Mutations in a nanobody designed against Brassica napus ClpB4

Target, from the mitochondrial-like chaperone protein ClpB4 of Brassica napus: MNCFQWVQMRRVKNRLEENKIKLEYTQEAVDHLAQLGFDPNNGARPVKRVIEKIVKKEIANKVLKGEFAADDTILLDVDQTSNELVIKKLESDAPVEEMAA

Starting binder, a 119-residue nanobody: QVQLVESGGGLVQAGGSLRLSCAASGSTSSIYAMGWYRQAPGKQRELVATIKPLEDTEYADSVKGRFTISRDNAKNTVYLQMNSLKPEDTAVYYCRHLTVRSGRRYDYWGQGTQVTVSS

Co-folded model of the target and the binder:
């Protein structure tokens, strides 16, 4: 099931790394993307298209607006209040150990 | 907050196997990385294995092929299956979780579980 998300999400991650930007995501975000790919409405779309439209375009727009710089880490998460995907800069006051970097 | 409890350590003969578990309690939403570290007497703590979403795993060279990290998201639990154990694997093993709340990273550690491998 998740190998499809692996391919598309890995592509986004690799392209960001070409620009020296890291991408991380929570399990909640991964689960949310999988659910969006099974929307029962007539507008239901494969997870690939959801990643392209929501994740890739939103990240690109924020990079163009200068919201992220080289060596930043982008976090893909779910806002608990709105239950929507959010794209934020992962905040850290000090270098984190290798597991997080 | 989050509390991590390791279990499954103990004494085992070389060549044997152990399975470590680390259960998280409290508010554990938005976990983006889990892992195991170990510290032998007189040595610095070292990374053993990590797991991130989409089964993105990474292992220290010294344990590749012998140890397997896995997770059960429904139980907020991470496991370390340790096979072909060697005396060099003797250490206190620590569980680590990285979580996110409001865009900030939080780092949680367990209290550790002793693994002793005899020859």
């Amino acid at each position: 099931m998740n190998c499809f998300q692996w391919v598309q999400m890995r592509r986004v991650k690799n392209r960001l790394e070409e620009n020296k930007i890291k991408l991380e995501y929570t399990q909640e975000a991964v689960d949310h993307l999988a659910q969006l790919g099974f929307d029962p409405n007539n507008g239901a779309r494969p997870v690939k298209r959801v990643i392209e439209k929501i994740v890739k375009k939103e990240i690109a727009n924020k990079v163009l607006k200068g919201e992220f710089a080289a060596d930043d880490t982008i976090l893909l998460d779910v806002d608990q209040t709105s239950n929507e995907l959010v794209i934020k800069k992962l905040e850290s006051d000090a270098p984190v150990e290798e597991m997080a970097a | 907050q989050v509390q991590l409890v390791e279990s499954g350590g103990g004494l085992v003969q070389a060549g044997g196997s152990l399975r470590l578990s680390c259960a998280a309690s409290g508010s554990t939403s938005s976990i983006y990385a889990m892992g195991w570290y170990r510290q032998a007497p007189g040595k610095q703590r070292e990374l053993v294995a990590t797991i991130k979403p989409l089964e993105d795993t990474e292992y220290a060279d010294s344990v590749k092929g012998r140890f397997t990290i896995s997770r059960d998201n429904a139980k907020n639990t991470v496991y370390l299956q340790m096979n072909s154990l060697k005396p060099e694997d003797t250490a206190v093993y620590y569980c680590r979780h990285l979580t996110v709340r409001s865009g900030r990273r939080y780092d949680y550690w367990g209290q550790g579980t002793q693994v002793t491998v005899s020859s």

The site spans helical target residues (including W6, M9, R10, K13, Q27, E28 and V30), strand residues (including E24, Y25 and L75), and loop residues T26 and L90 to P95. Numbering is sequential along each chain, not by an antibody scheme. All structures and binding outcomes here are computed, not measured. Each variant is compared with the parent sequence, the best design up to that point.

With R104→Y in CDR3, the binder is predicted to bind better. R104 forms a salt bridge with target D93, whereas the tyrosine lies against target E91, A94 and P95, and binder Y106 gains contact with A94. Broad packing along this loop may be worth more than an exposed ion pair. The variant becomes the parent sequence.

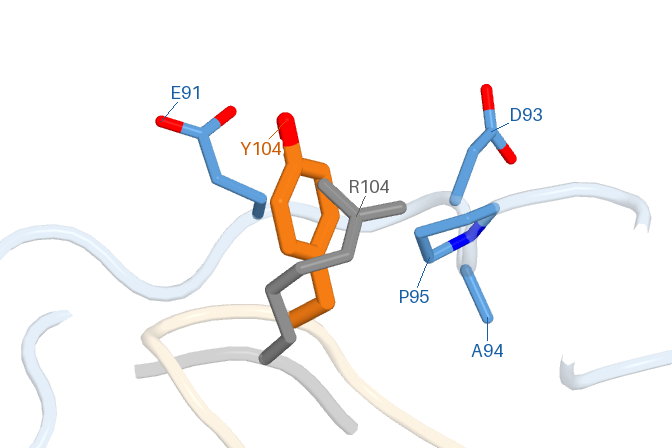
R104→Y near target E91, D93, A94 and P95, with the old side chain gray, the new one orange and target residues blue. Throughout, dashed lines are the polar contacts of just the one model drawn; the description keeps to bonds found in a majority of the models.

S30→T in CDR1 with D56→N in CDR2 is a predicted setback. T30 keeps the serine's contact with target T26 and adds E28, but neutral N56 gives up the salt bridge to target K13 and finds no stable partner. The lost charge is a plausible cause, though neither mutation is tested alone.

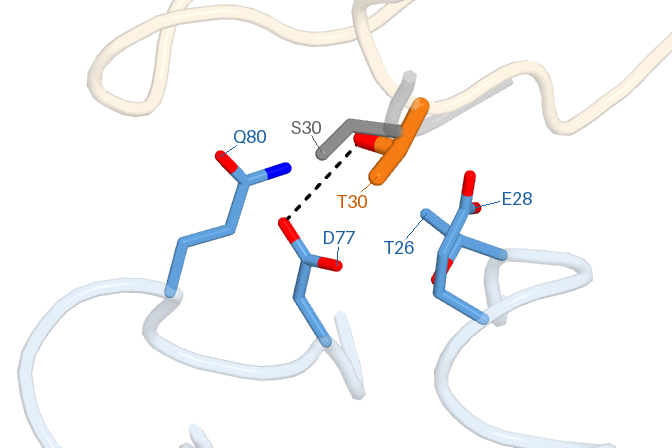
S30→T beside target T26 and E28.

L54→K in CDR2 is modelled as strongly affinity-reducing. The leucine sits against target W6, M9, Y25 and V30, while the lysine variant has no reliable pose. Burying a charge in this largely nonpolar patch is probably costly.

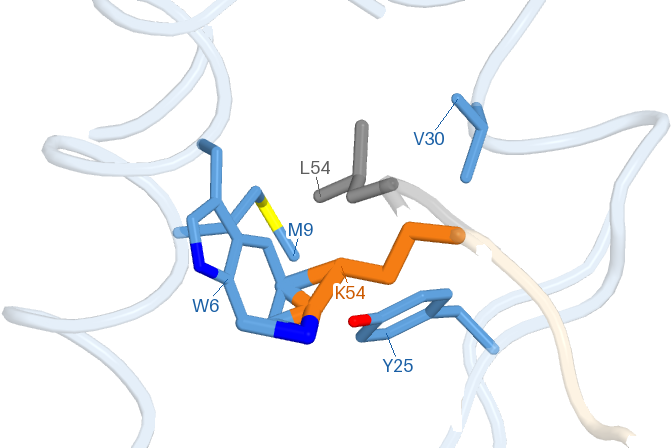
L54→K among target W6, M9, Y25 and V30.

For L54→W with D56→Y, predicted binding moves downward. W54 retains the leucine's partners, extends to target N2, Q5 and L33, and hydrogen-bonds to Q5, while binder P53 gains target V30. Y56 rests on target W6 in place of the K13 salt bridge. The wider contact brings no net benefit, perhaps because of the added bulk or the missing charge.

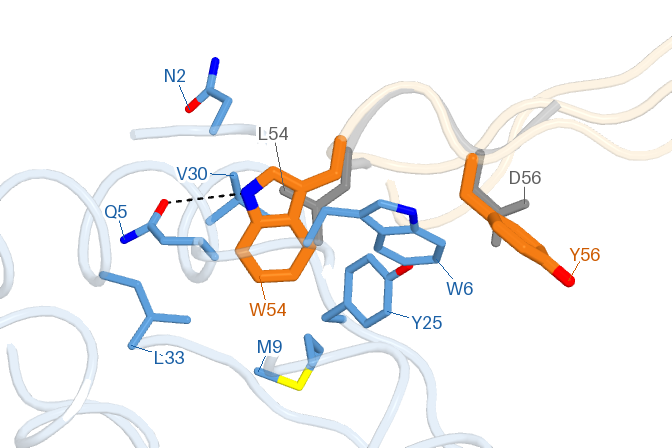
L54→W and D56→Y with target Q5, W6, M9, Y25 and V30.

Carrying P53→F in CDR2 and Y104→N, the binder is expected to bind far worse. In the parent sequence, P53 fits against target Y25, T26 and Q27, and Y104 covers the loop around target A94. The variant cannot be placed with confidence. Replacing a compact, rigid proline could distort CDR2, and asparagine offers less packing surface than tyrosine, but the effects cannot be separated.

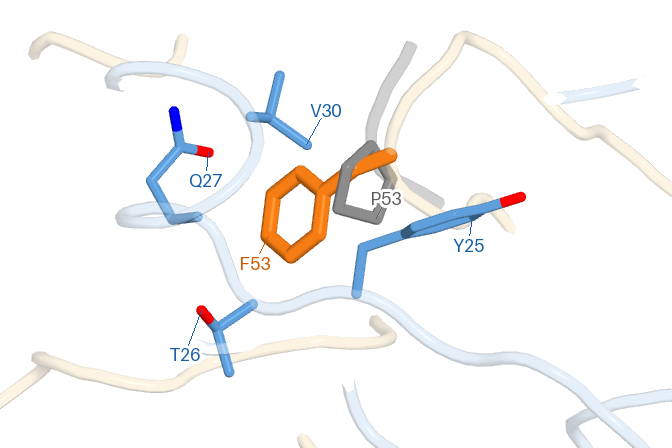
P53→F beside target Y25, T26, Q27 and V30.

Y104→M with Y106→R, both in CDR3, is computed to be a neutral change. M104 lies along target E91, S92 and D93 instead of E91, A94 and P95. R106 exchanges the tyrosine's packing on target A94 and E98 for a salt bridge with D93. This loop appears to accept different mixtures of packing and charge. The parent sequence is retained.

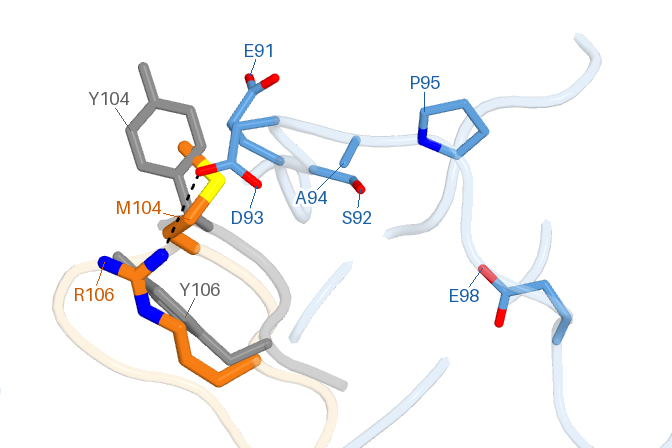
Y104→M and Y106→R along target E91 to P95 and E98.

Y32→S in CDR1 sharply reduces predicted affinity. The tyrosine spans target E24, T26 and L90, and with serine no dependable pose emerges. The large ring probably fills the space between these separate stretches of the target, which a short side chain cannot do.

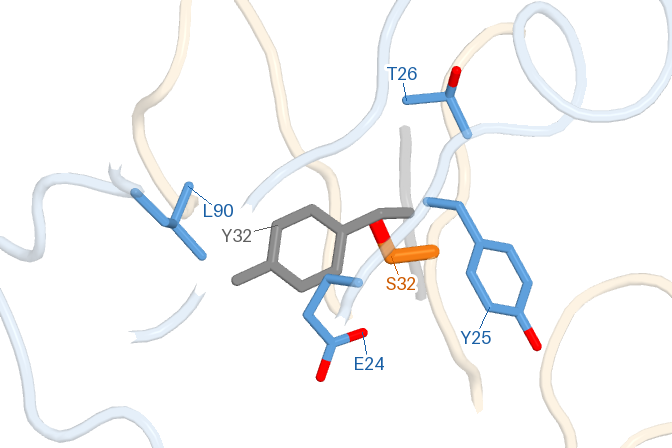
Y32→S near target E24, Y25, T26 and L90.

With L54→R and the CDR3 mutation V100→A, the modelled direction is downward. R54 keeps target W6 and V30, loses M9 and Y25, and approaches the like charge of target R10. A100 keeps target L90 but loses L75, which binder Y32 now touches. The backbone hydrogen bond from binder I31 to target Q27 and the salt bridge from binder D56 to target K13 also disappear. The lysine result suggests that positive charge at position 54 is the likelier problem.

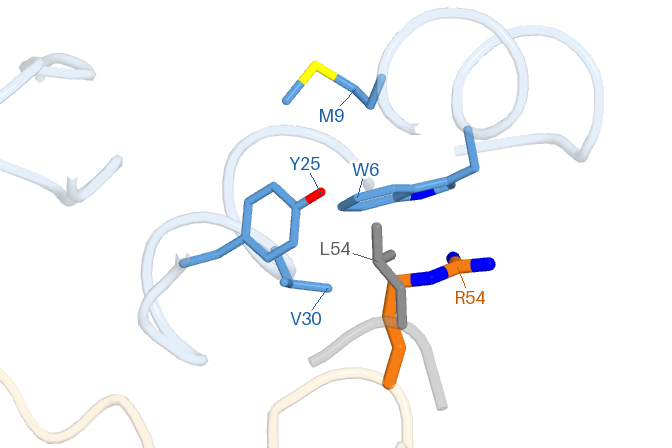
L54→R among target W6, M9, Y25 and V30.

With S29→G in CDR1, the binder is predicted to bind about the same. Neither residue makes a lasting contact with the target, consistent with a position outside the interface. The mutation is not kept.

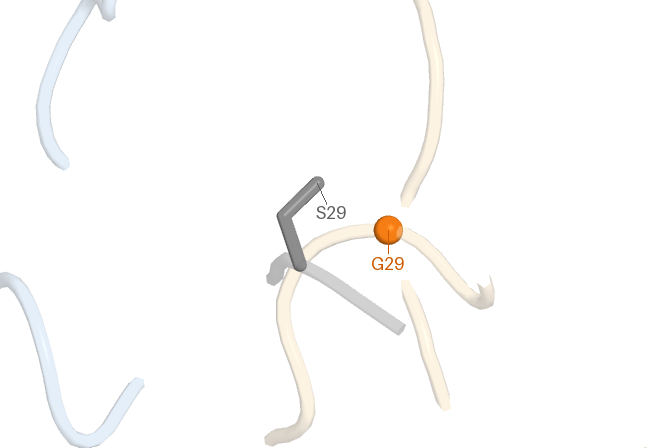
S29→G, with the old binder laid onto the new pose and no target residue close enough to draw.

S30→G with K52→R in CDR2 is a predicted improvement. Where the serine packs against target T26, G30 makes a backbone hydrogen bond to E28, and binder framework residue R71 gains a hydrogen bond to target Q27. R52, like the lysine, pairs with target E24 while lying near the positive K13. Glycine may let CDR1 settle closer to the helix, although the gain cannot be assigned to either mutation. Both enter the parent sequence.

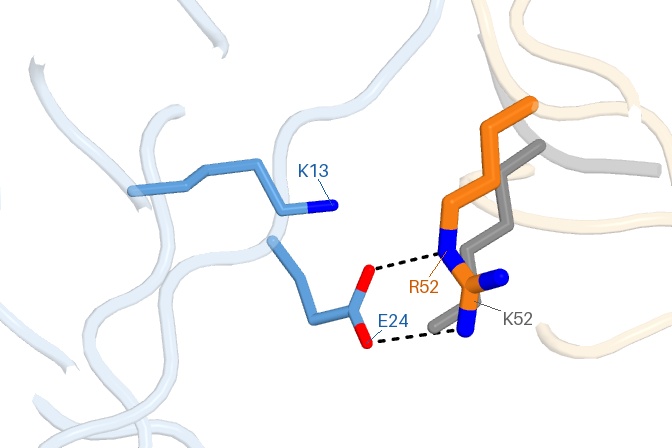
K52→R near target K13 and E24.

I31→Y in CDR1 with R105→N in CDR3 is computed to be strongly affinity-reducing. Y31 keeps the backbone hydrogen bond to target Q27 and adds packing there. N105 preserves the arginine's contact with target L90 and backbone hydrogen bond to E91. However, the pose shifts and binder R71 loses its bond to Q27. The local contacts do not explain so large a drop.

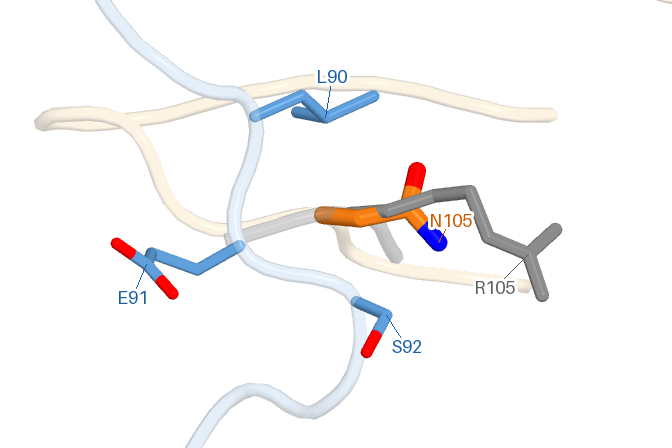
R105→N beside target L90, E91 and S92.

For G30→Y with R52→A, expected binding falls steeply. No reliable pose replaces the parent's, in which G30 bonds to target E28 and R52 pairs with target E24. Tyrosine may crowd the close approach at position 30, and alanine cannot form the salt bridge, so either could contribute.

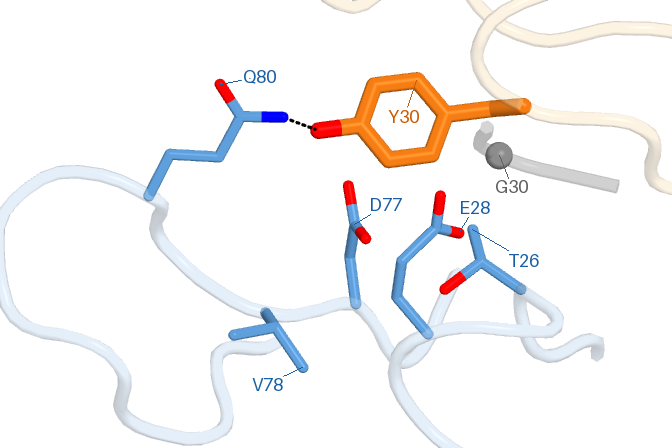
G30→Y near target T26, E28 and D77.

With I31→L and the CDR3 mutation G103→A, the binder is modelled to bind much as before. Position 31 still hydrogen-bonds to target Q27, and position 103 to target E91. These bonds join backbone to backbone, which probably explains why modest side-chain changes are tolerated. Neither mutation is carried forward.

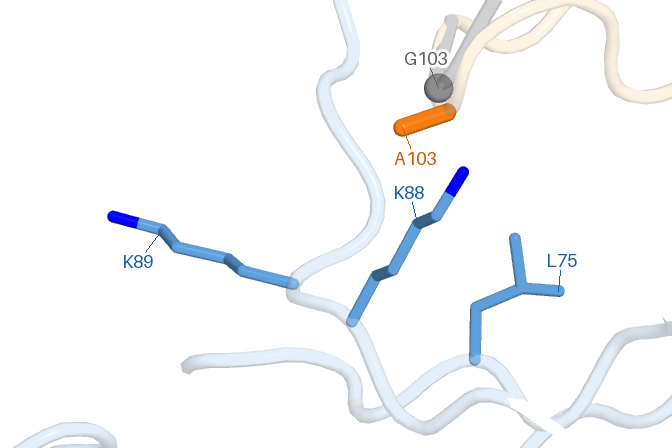
G103→A near target L75, K88 and K89.

Y32→K with D56→F is a large predicted setback, and the complex cannot be modelled with confidence. The variant removes the ring that lies on target E24, T26 and L90, along with an aspartate that, in the current parent sequence, touches target W6 and pairs with R10 and K13. Given the serine result, losing Y32 may be enough to account for this.

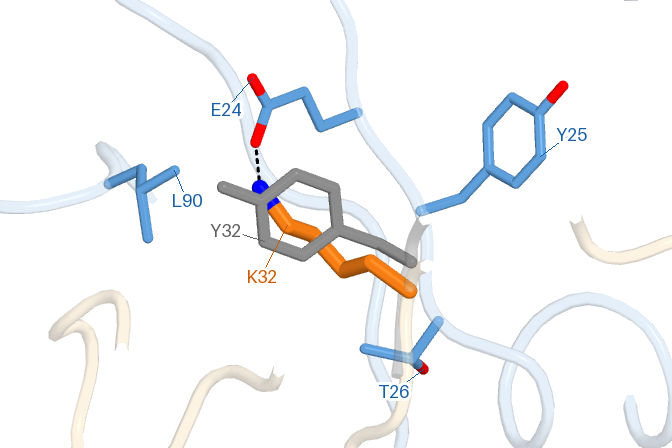
Y32→K near target E24, Y25, T26 and L90.

V100→A with D107→E, both in CDR3, is predicted to enhance affinity. The valine touches target L75 and L90, the alanine only L75, and neither acidic residue at 107 engages the target steadily. The contacts do not explain the gain. V100→A also appears in the weaker variant containing L54→R, so alanine cannot be credited alone. The pair joins the parent sequence.

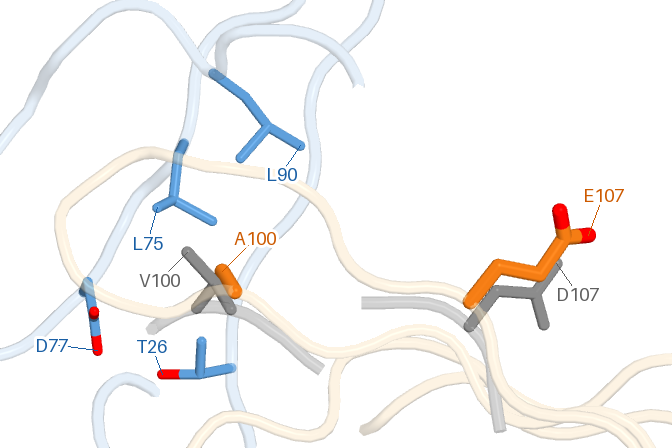
V100→A and D107→E with target T26, L75, D77 and L90.

For R52→N, computed binding moves neither up nor down. The asparagine only grazes target Y25, giving up both the E24 salt bridge and the unfavorable proximity to K13. Nearby, binder P53 trades target Y25 for T26, binder L54 gains a backbone hydrogen bond to target R10, and binder D56 packs against R10 but loses its K13 salt bridge. These changes may offset one another, suggesting that the E24 pairing is dispensable. R52 is retained.

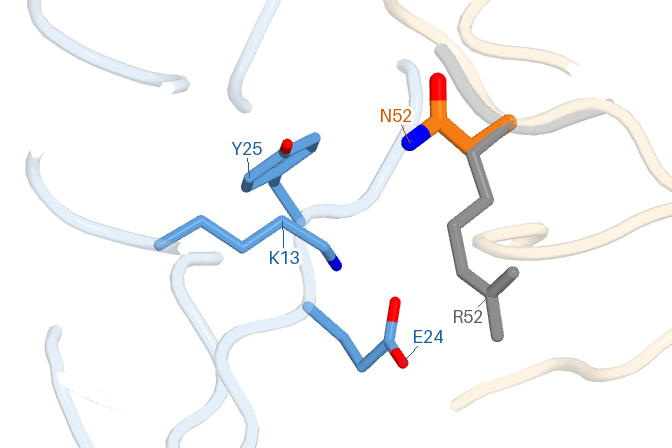
R52→N near target K13, E24 and Y25.

With E55→D in CDR2, the binder is expected to bind about equally well. The charge is preserved and neither side chain holds a target contact, so shortening it appears to matter little. The parent sequence stands.

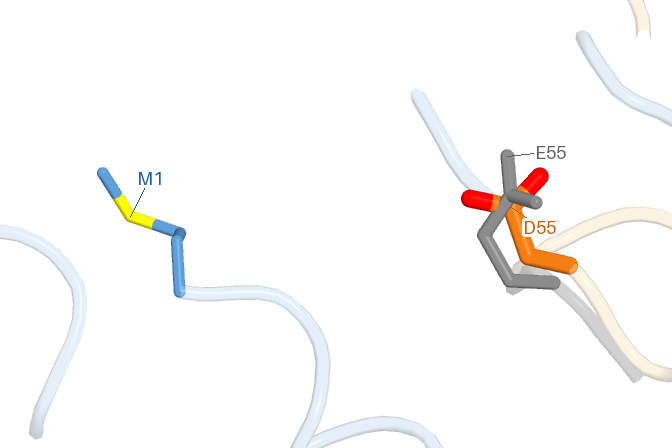
E55→D with target M1.

E55→D with Y106→E is a predicted setback. Position 55 again has no stable partner, and E106 loses the tyrosine's packing on target A94 without replacing it. Since E55→D alone is neutral, Y106→E is the probable cause. A carboxylate may be poorly suited to a stretch bearing target D93 and E98, where arginine is tolerated in the earlier pairing.

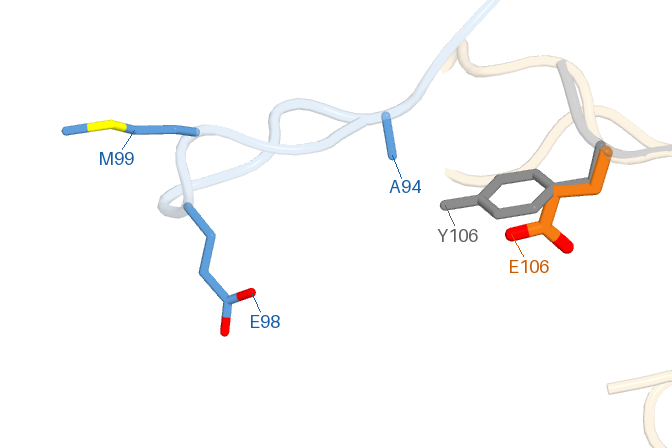
Y106→E near target A94, E98 and M99.

The best design overall carries S30→G, K52→R, V100→A, R104→Y and D107→E. It is predicted to bind far better than the starting nanobody, with moderate confidence in the modelled interface.

Final sequence: QVQLVESGGGLVQAGGSLRLSCAASGSTSGIYAMGWYRQAPGKQRELVATIRPLEDTEYADSVKGRFTISRDNAKNTVYLQMNSLKPEDTAVYYCRHLTARSGYRYEYWGQGTQVTVSS

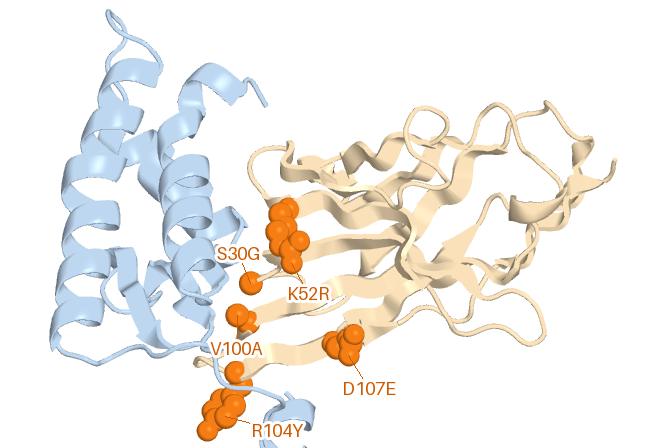
The final complex, with the target pale blue, the binder pale orange and side chains that differ from the start as orange spheres.

On this target, the predictions favor a binder with tyrosine at 32, spanning target E24, T26 and L90, and leucine at 54, in the nonpolar patch of target W6, M9, Y25 and V30. They also favor aspartate at 56, facing target R10 and K13, proline at 53 and glycine at 30, although these are changed only in combinations. In CDR3, they favor a side chain at 104 that packs along the target loop, such as tyrosine, with tyrosine at 106, or methionine and arginine as a pair. Backbone hydrogen bonds from binder 31 to target Q27, and from binder 103 and 105 to target E91, complete the interface. Binder positions 29, 52 and 55 tolerate the single substitutions tested. The predictions argue against losing the ring at 32, positive charge at 54 and negative charge at 106, and, less directly, against bulky aromatics at 30, 31, 53, 54 and 56.